# A helical minibinder on fungal calmodulin

The starting design was a 78-residue, three-helix minibinder lying mainly against the C-terminal part of a fungal calmodulin, a calcium-sensing protein. All structures and binding outcomes described here came from computational prediction, not from measurement.

Target sequence: MSKAPTQEQLDEWKEAFSLYDKKGNSTVSSANLGDLLRGLGQNPTQAEVAELVKDTAKSKGVPETQEFDIDFGTFLSILTRPDGFKPAGTSQEFIQGFQVFDKEGDGYISAGELRYVLTNLGEKLTEDEVNELLKEVEVGKDGRINYVDFVTVILSN

Starting binder: NKEEIKKRLFRNLFLALLAFMNILAKFVRAARKNGKNPKSFEDIIKYMSGEDIKKLIKEVKKFQKEVRKFIKILKELD

Folding the sequences together gives this model.
């Protein structure tokens, strides 16, 4: 059922788009593109969203390094792109991204390594912020996190 | 509605996590092809150029932003 959209689908897409139209001028921010696509049943990776934003910025002749507005027509072309409604990857492809760091091959990664990145790079989180995150992600007694659950969450509707 | 918001927050969070981990995974694979076995994220960073570190930091910042959003919204749902 990937042919032309029905009128009912178009109405649904316009309604979802309008929820992100904070200016009331029938545009949405490029920063919200990923959330909007996922809300409408697509599963783009962050890298795919970044590529879509980059291509759209080039098409509009604006700098790709800054937030810009996307009109509904442009959004519709992005939403209906070939393979847009298929998952960006399989569960195996998402698992492979985590598996490199799973030296024991048992489906776990280190919470401590995640904490290191979050508190030492970029816009460093406080230890309290990391602790709040880790409360919501089940950390085993050995300080490790089951990443297979992450893939399930990524792929679930 | 609250459970739907939580699902979307987790999904965005884990996608952002995967994005920066894929950058690190690229360099682990490269190191292993050269007979090295980095044992930590800190070790992996030692093999990265300054340009690649900038790319990693950009993705880490995106993940950190998702974490702060996650924490903030979950507190507001209570």
């Amino acid at each position: 059922m990937s042919k032309a959209p029905t009128q009912e689908q178009l109405d649904e897409w316009k309604e979802a788009f309008s929820l992100y139209d904070k200016k009331g001028n029938s545009t949405v921010s490029s920063a919200n593109l990923g959330d909007l696509l996922r809300g409408l049943g697509q599963n783009p990776t962050q890298a795919e969203v970044a590529e879509l934003v980059k291509d759209t910025a080039k098409s509009k002749g604006v700098p790709e390094t800054q937030e810009f507005d996307i009109d509904f027509g442009t959004f519709l072309s992005i939403l209906t792109r070939p393979d847009g409604f298929k998952p960006a990857g399989t569960s195996q492809e998402f698992i492979q991204g985590f598996q490199v760091f799973d030296k024991e091959g048992d489906g776990y990664i280190s919470a401590g390594e995640l904490r290191y990145v979050l508190t030492n790079l970029g816009e460093k989180l406080t230890e309290d912020e990391v602790n709040e995150l880790l409360k919501e992600v089940e950390v085993g007694k050995d300080g490790r996190i089951n990443y297979v659950d992450f893939v399930t969450v990524i792929l679930s509707n | 509605n609250k459970e739907e918001i939580k699902k979307r927050l987790f999904r965005n969070l884990f996608l952002a996590l995967l994005a920066f981990m894929n950058i690190l995974a690229k360099f682990v694979r490269a190191a292993r092809k050269n007979g090295k076995n980095p044992k930590s994220f800190e070790d992996i960073i030692k093999y990265m150029s300054g340009e690649d570190i900038k790319k990693l930091i950009k993705e880490v910042k995106k993940f950190q932003k998702e974490v702060r959003k996650f924490i903030k919204i979950l507190k507001e749902l209570d």

Binder helix 1 laid F14, L17, L18 and M21 along a hydrophobic surface that included the target's F98, F101, F150 and I154. Helix 2 set F41 against the target's F101, E113 and V117, while helix 3 crossed the target's 121–125 loop, hydrogen bonding to its backbone through Q64 and R68.

Each trial made several replacements in the incumbent, the best design up to that point. Replacements are always in the binder. Residues numbered above 78 are the target's, and lower-numbered target residues are identified as such.

## The rim and helix 3

Trial 1, N12->Q + M48->L + F70->I, was computed to be unfavorable. Position 12 traded its hydrogen bond to the target's D35 for one to the backbone of target G39. F70 had rested on L133 and E136, but the shorter isoleucine made no steady contact, and the pose shifted. Position 48 stayed clear of the target.

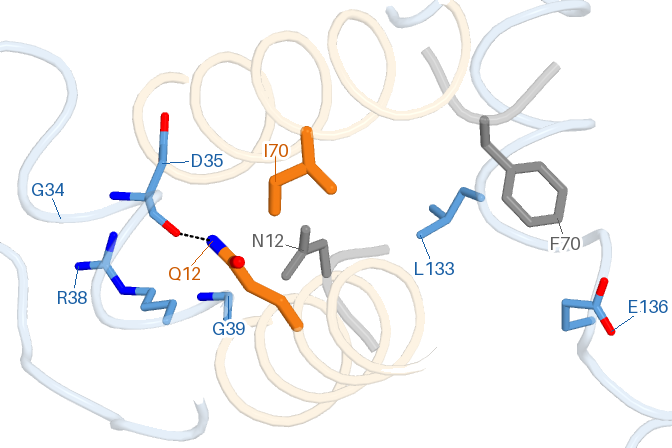
N12->Q and F70->I near target D35, G39, L133 and E136, with old side chains gray, new ones orange and target residues blue. Throughout, dashed lines are the polar contacts of just the one model drawn; the text goes by what most predictions agree on, which may be fewer bonds.

In trial 2, R8->K + E42->K + K61->A + Q64->K was computed to be strongly unfavorable. A61 gave up the packing on G122 and E123. K64 still bonded to the backbone of L121 and E123, but no longer to that of L118, perhaps because lysine lacks the geometry of an amide. K42 remained on Y116, and position 8 lost only a glancing contact.

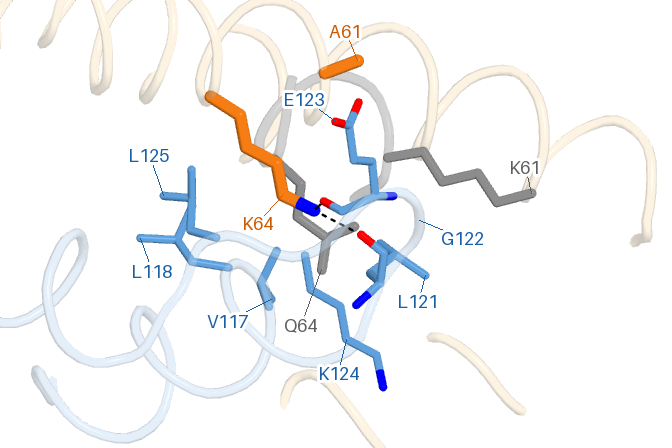
Q64->K and K61->A beside target L118 and L121 through L125.

L17->V + I44->K + V67->F, in trial 3, was computed to be highly unfavorable. V17 reached L114 in place of F98 and F150, and the pose moved. K44 gained a salt bridge to E113 and F67 added packing on E129, but these did not compensate, possibly because helix 1 sat less well on the hydrophobic surface.

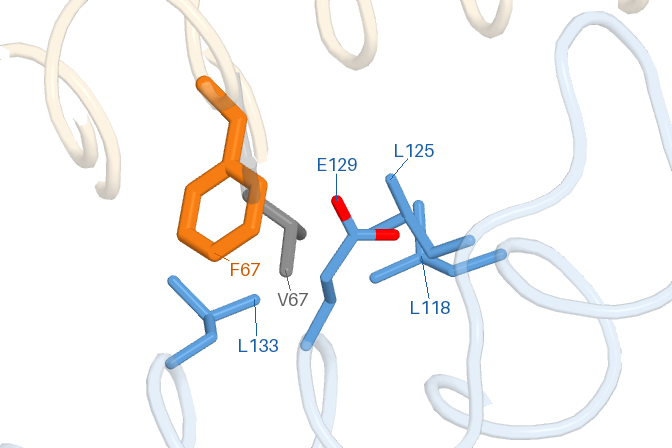
V67->F among target L118, L125, E129 and L133.

Trial 4 combined A25->V + N37->D + E42->K + Q64->V and was computed to be very unfavorable. The complex could not be modelled with confidence, so no new contacts could be read. Valine cannot make the side-chain hydrogen bonds of Q64, and it might have crowded V100 and F101 at position 25, but both explanations are conjecture.

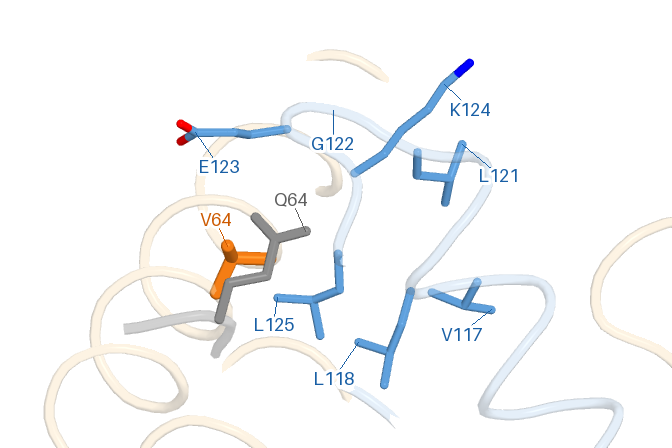
Q64->V with target V117, L118 and L121 through L125.

## Aromatic side chains and their polar neighbors

Trial 5, L13->F + F41->N + R68->H, was computed to be strongly unfavorable. F13 stayed on L133, but N41 only grazed the patch that phenylalanine had covered. H68 bonded to E123 yet lacked arginine's salt bridge to E129 and its bond to the K124 backbone. The pose shifted, plausibly because two separate supports had weakened together.

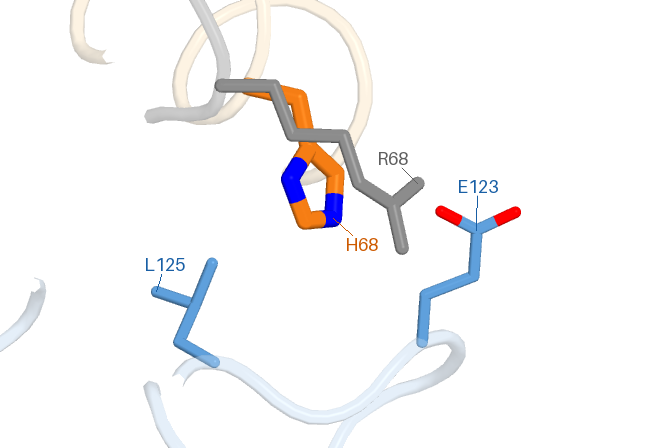
R68->H near target E123 and L125, with the old binder laid onto the new pose.

The replacements of trial 6, R8->E + R11->T + M21->L, were computed to be unfavorable. R11 had hydrogen bonded to the target's Q42, N43 and I154, whereas the short threonine merely brushed I154. L21 kept F98 and F101 but fell short of I109, and E8 made no lasting contact. The binder moved, and lost reach at 11 and 21 may have contributed.

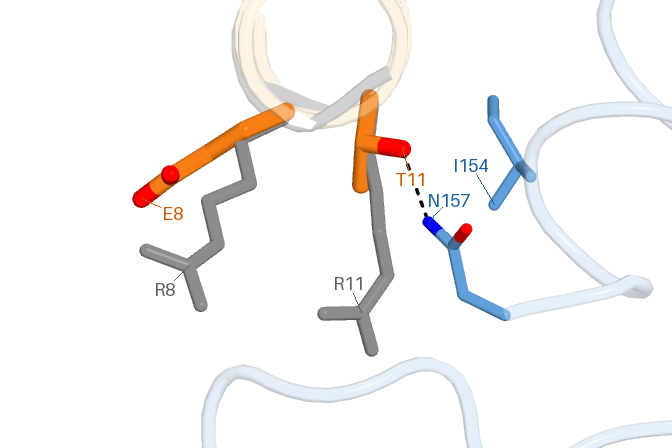
R11->T and R8->E near target I154 and N157, with the old binder superposed on the new pose.

For trial 7, R11->K + F14->L + S40->D + I71->L was computed to be roughly neutral, and the incumbent stayed. L14 kept the packing on F150, V153 and I154, suggesting that an aromatic ring was not essential there. K11 exchanged arginine's hydrogen bonds for one to the S156 backbone. L71 held the same partners as isoleucine, and D40 settled against E113.

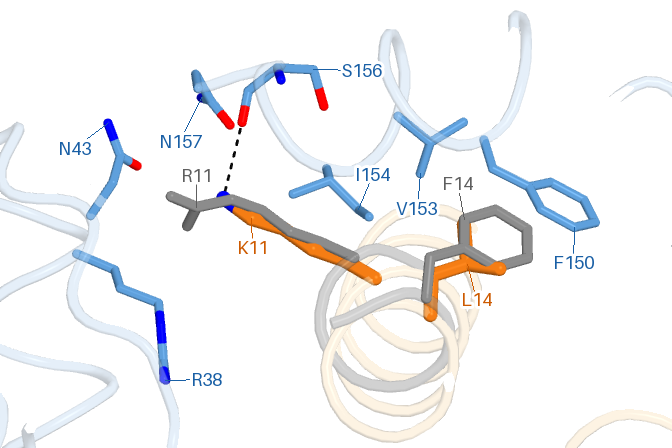
R11->K and F14->L with target R38, N43, F150, V153, I154 and S156.

Trial 8, F41->H + Q64->F + F70->I, was computed to be unfavorable by a wide margin. Neither H41 nor I70 held steady contact with the target. F64 lay on E123 and L125, but its ring could donate no hydrogen bonds to the loop. Both packing and polar recognition appeared to suffer, and the pose shifted.

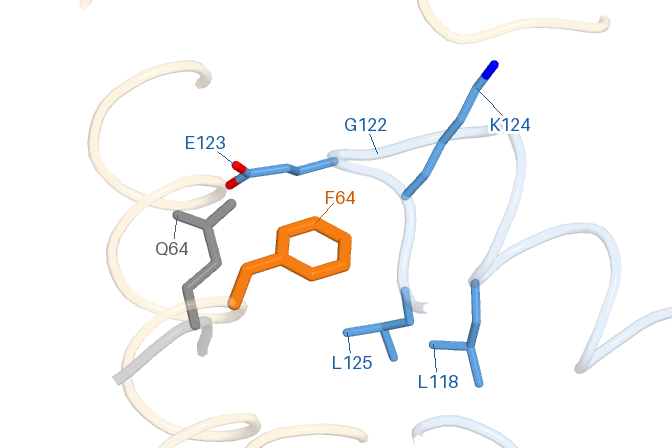
Q64->F beside target L118 and G122 through L125, with the old binder laid onto the new pose.

In trial 9, N12->H + R29->Q + F63->V was computed to be unfavorable. H12 lost the hydrogen bond to target D35, and the smaller V63 kept L118 but not L114. Position 29 was marginal both before and after. Helix 1 also lost packing on F150 and V153, so the cost may have spread beyond the replaced residues.

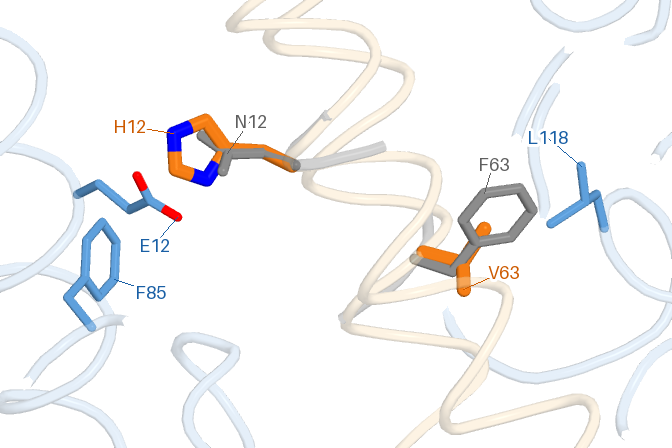
N12->H and F63->V with target E12, F85 and L118, the old binder superposed on the new pose.

## The hydrophobic pocket and the adjoining loop

Trial 10, E4->M + F10->V + M21->Y, was computed to be favorable, and all three replacements passed into the new incumbent. Y21 retained methionine's contacts with F98, F101 and I109 and extended to L114. V10 still lay on E136, and M4 stayed off the target. Nearby, binder N22 gained a hydrogen bond to the G97 backbone. Better filling of the pocket by tyrosine is a plausible cause, though it was not tested alone.

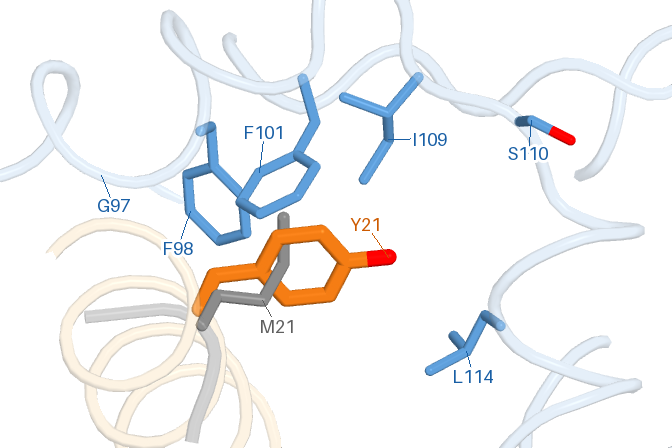
M21->Y among target F98, F101, I109 and L114.

R11->E + R29->K + Q64->V, in trial 11, was computed to be strongly unfavorable. V64 touched E123 and L125 but left the loop backbone without glutamine's hydrogen bonds. E11 slipped off I154 and only skimmed V153 and N157; its negative charge may have been a poor match for this acidic target. Position 29 remained peripheral.

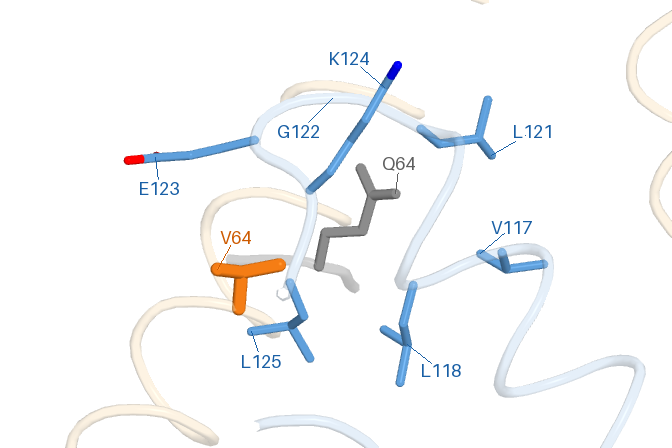
Q64->V against target L118 and L121 through L125.

Trial 12 made F63->I + Q64->K + L74->I and was computed to be unfavorable. I63 kept L118 but lost L133, which phenylalanine had touched in this incumbent, and I74 gave up a faint contact with E132. K64 turned toward the K124 backbone and formed a salt bridge with E129. That ion pair apparently did not make up for the lost packing and glutamine's bonds to L118, L121 and E123.

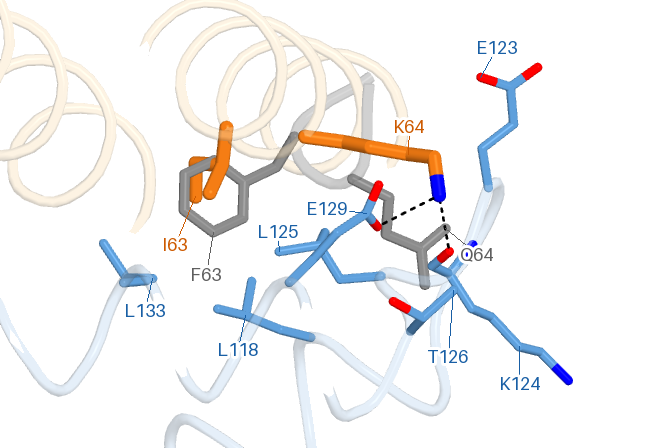
Q64->K and F63->I near target L118, K124, L125, E129 and L133.

In trial 13, L17->A + K39->F + L74->F was computed to be unfavorable. Leucine at 17 had spanned F98, L114 and F150, while alanine reached only F98. F39 packed on K103 in place of a backbone hydrogen bond, and F74 met E136. As with valine earlier, a smaller residue at 17 may have left the core underfilled.

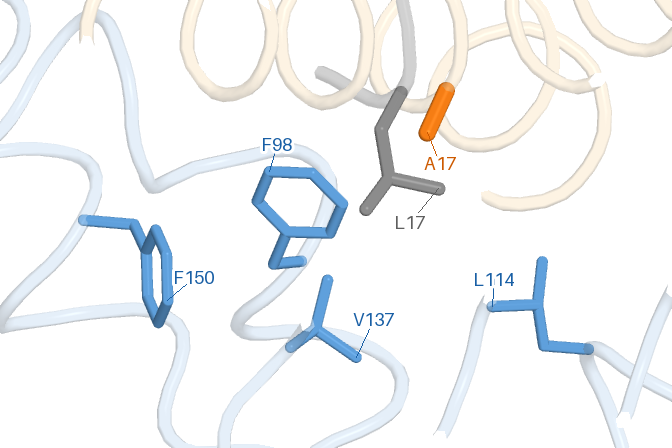
L17->A among target F98, L114, V137 and F150.

## Helix 1 and the target's C-terminus

Trial 14, R11->Q + L18->M + N22->E + K65->R, was computed to be favorable, and all four replacements were carried forward. R11 had only packed on I154 in the incumbent, whereas Q11 hydrogen bonded to V153 and S156. R65 formed a salt bridge to E123 where lysine had made no steady contact, and binder K7 gained a bond to the N157 backbone. M18 and E22 kept their predecessors' partners. The new polar links probably helped, but their shares cannot be separated.

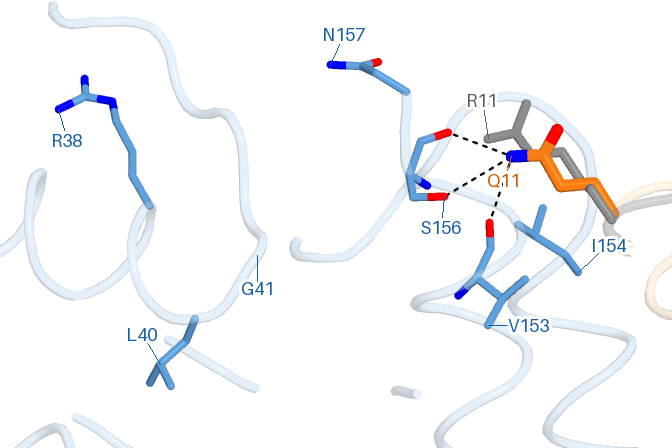
R11->Q near target V153, I154, S156 and N157.

The next set, Q11->R + F14->N + Y21->M + V60->I in trial 15, was computed to be highly unfavorable. R11 bonded to the target's N43 and N157 instead of V153 and S156. N14 lost E136, V137 and V153, M21 withdrew from I109 and L114, and I60 lost V117. Since leucine had been tolerated at 14, a small polar amide on that hydrophobic patch was a likely liability.

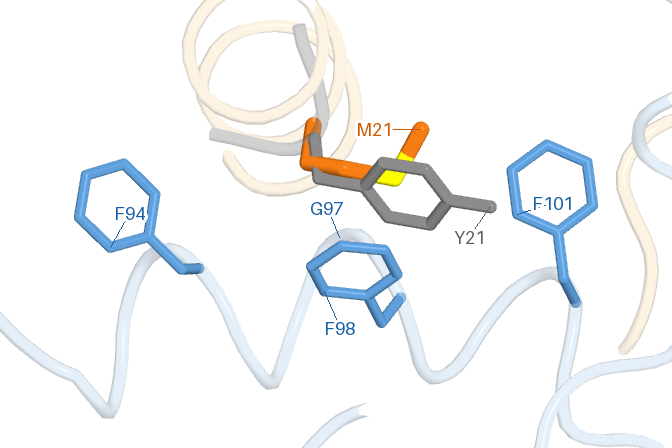
Y21->M near target F94, G97, F98 and F101, with the old binder laid onto the new pose.

Trial 16, Q11->E + A25->V + V28->L, was computed to be strongly unfavorable. Glutamate matches glutamine in shape but lacks its donor group, and E11 packed on I154 without the bonds to V153 and S156. The larger residues at 25 and 28 kept V100 but lost G97 and F101, respectively. The pose shifted, as might be expected if added bulk pushed the helix away.

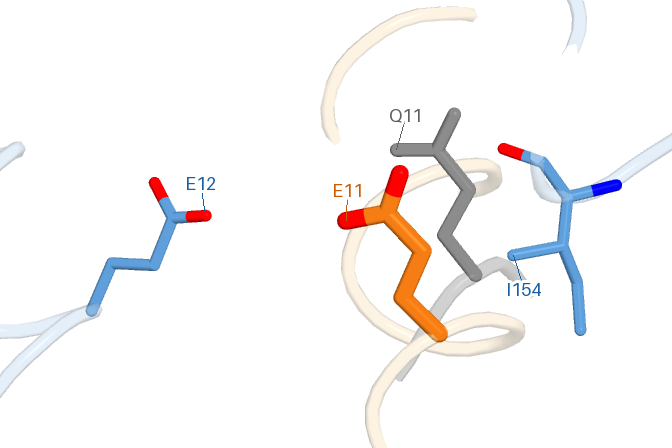
Q11->E with target E12 and I154, the old binder superposed on the new pose.

## The interface as a whole

The best design was the incumbent from trial 14, which carried E4->M + F10->V + R11->Q + L18->M + M21->Y + N22->E + K65->R. It was computed to be favorable relative to the start, with a confidently predicted interface.

Final binder: NKEMIKKRLVQNLFLALMAFYEILAKFVRAARKNGKNPKSFEDIIKYMSGEDIKKLIKEVKKFQREVRKFIKILKELD

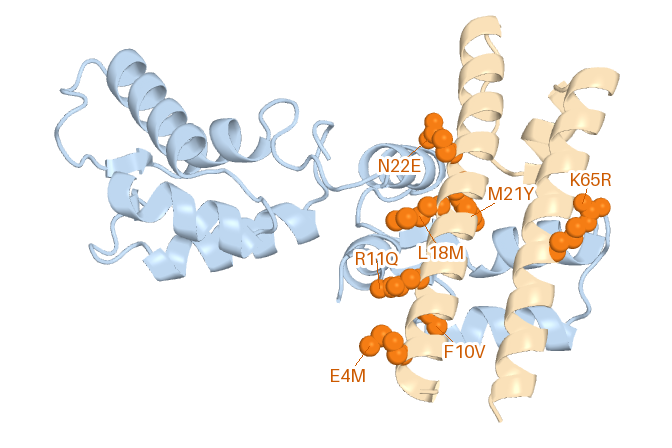
The final complex, with the target pale blue, the binder pale orange and side chains that differ from the start as orange spheres.

Because no replacement was tested alone, the preferences at single positions are inferences. The predictions favored a well-filled hydrophobic core, with phenylalanine or leucine at binder position 14, leucine at 17, methionine or leucine at 18 and tyrosine at 21. They also favored keeping phenylalanine at 41, 63 and 70, and small side chains at 25 and 28, where helix 1 passes V100.

Around that core, the predictions favored well-placed hydrogen-bond donors: glutamine at 11 for the target's C-terminus, glutamine at 64 for the backbone of L118, L121 and E123, and arginines at 65 and 68 for E123 and E129. They disfavored designs with a smaller residue at 17, a polar one at 14 or 41, glutamate at 11, valine at 25, or any of the tested substitutes for Q64. An added salt bridge did not rescue designs that had also given up core packing or backbone hydrogen bonds.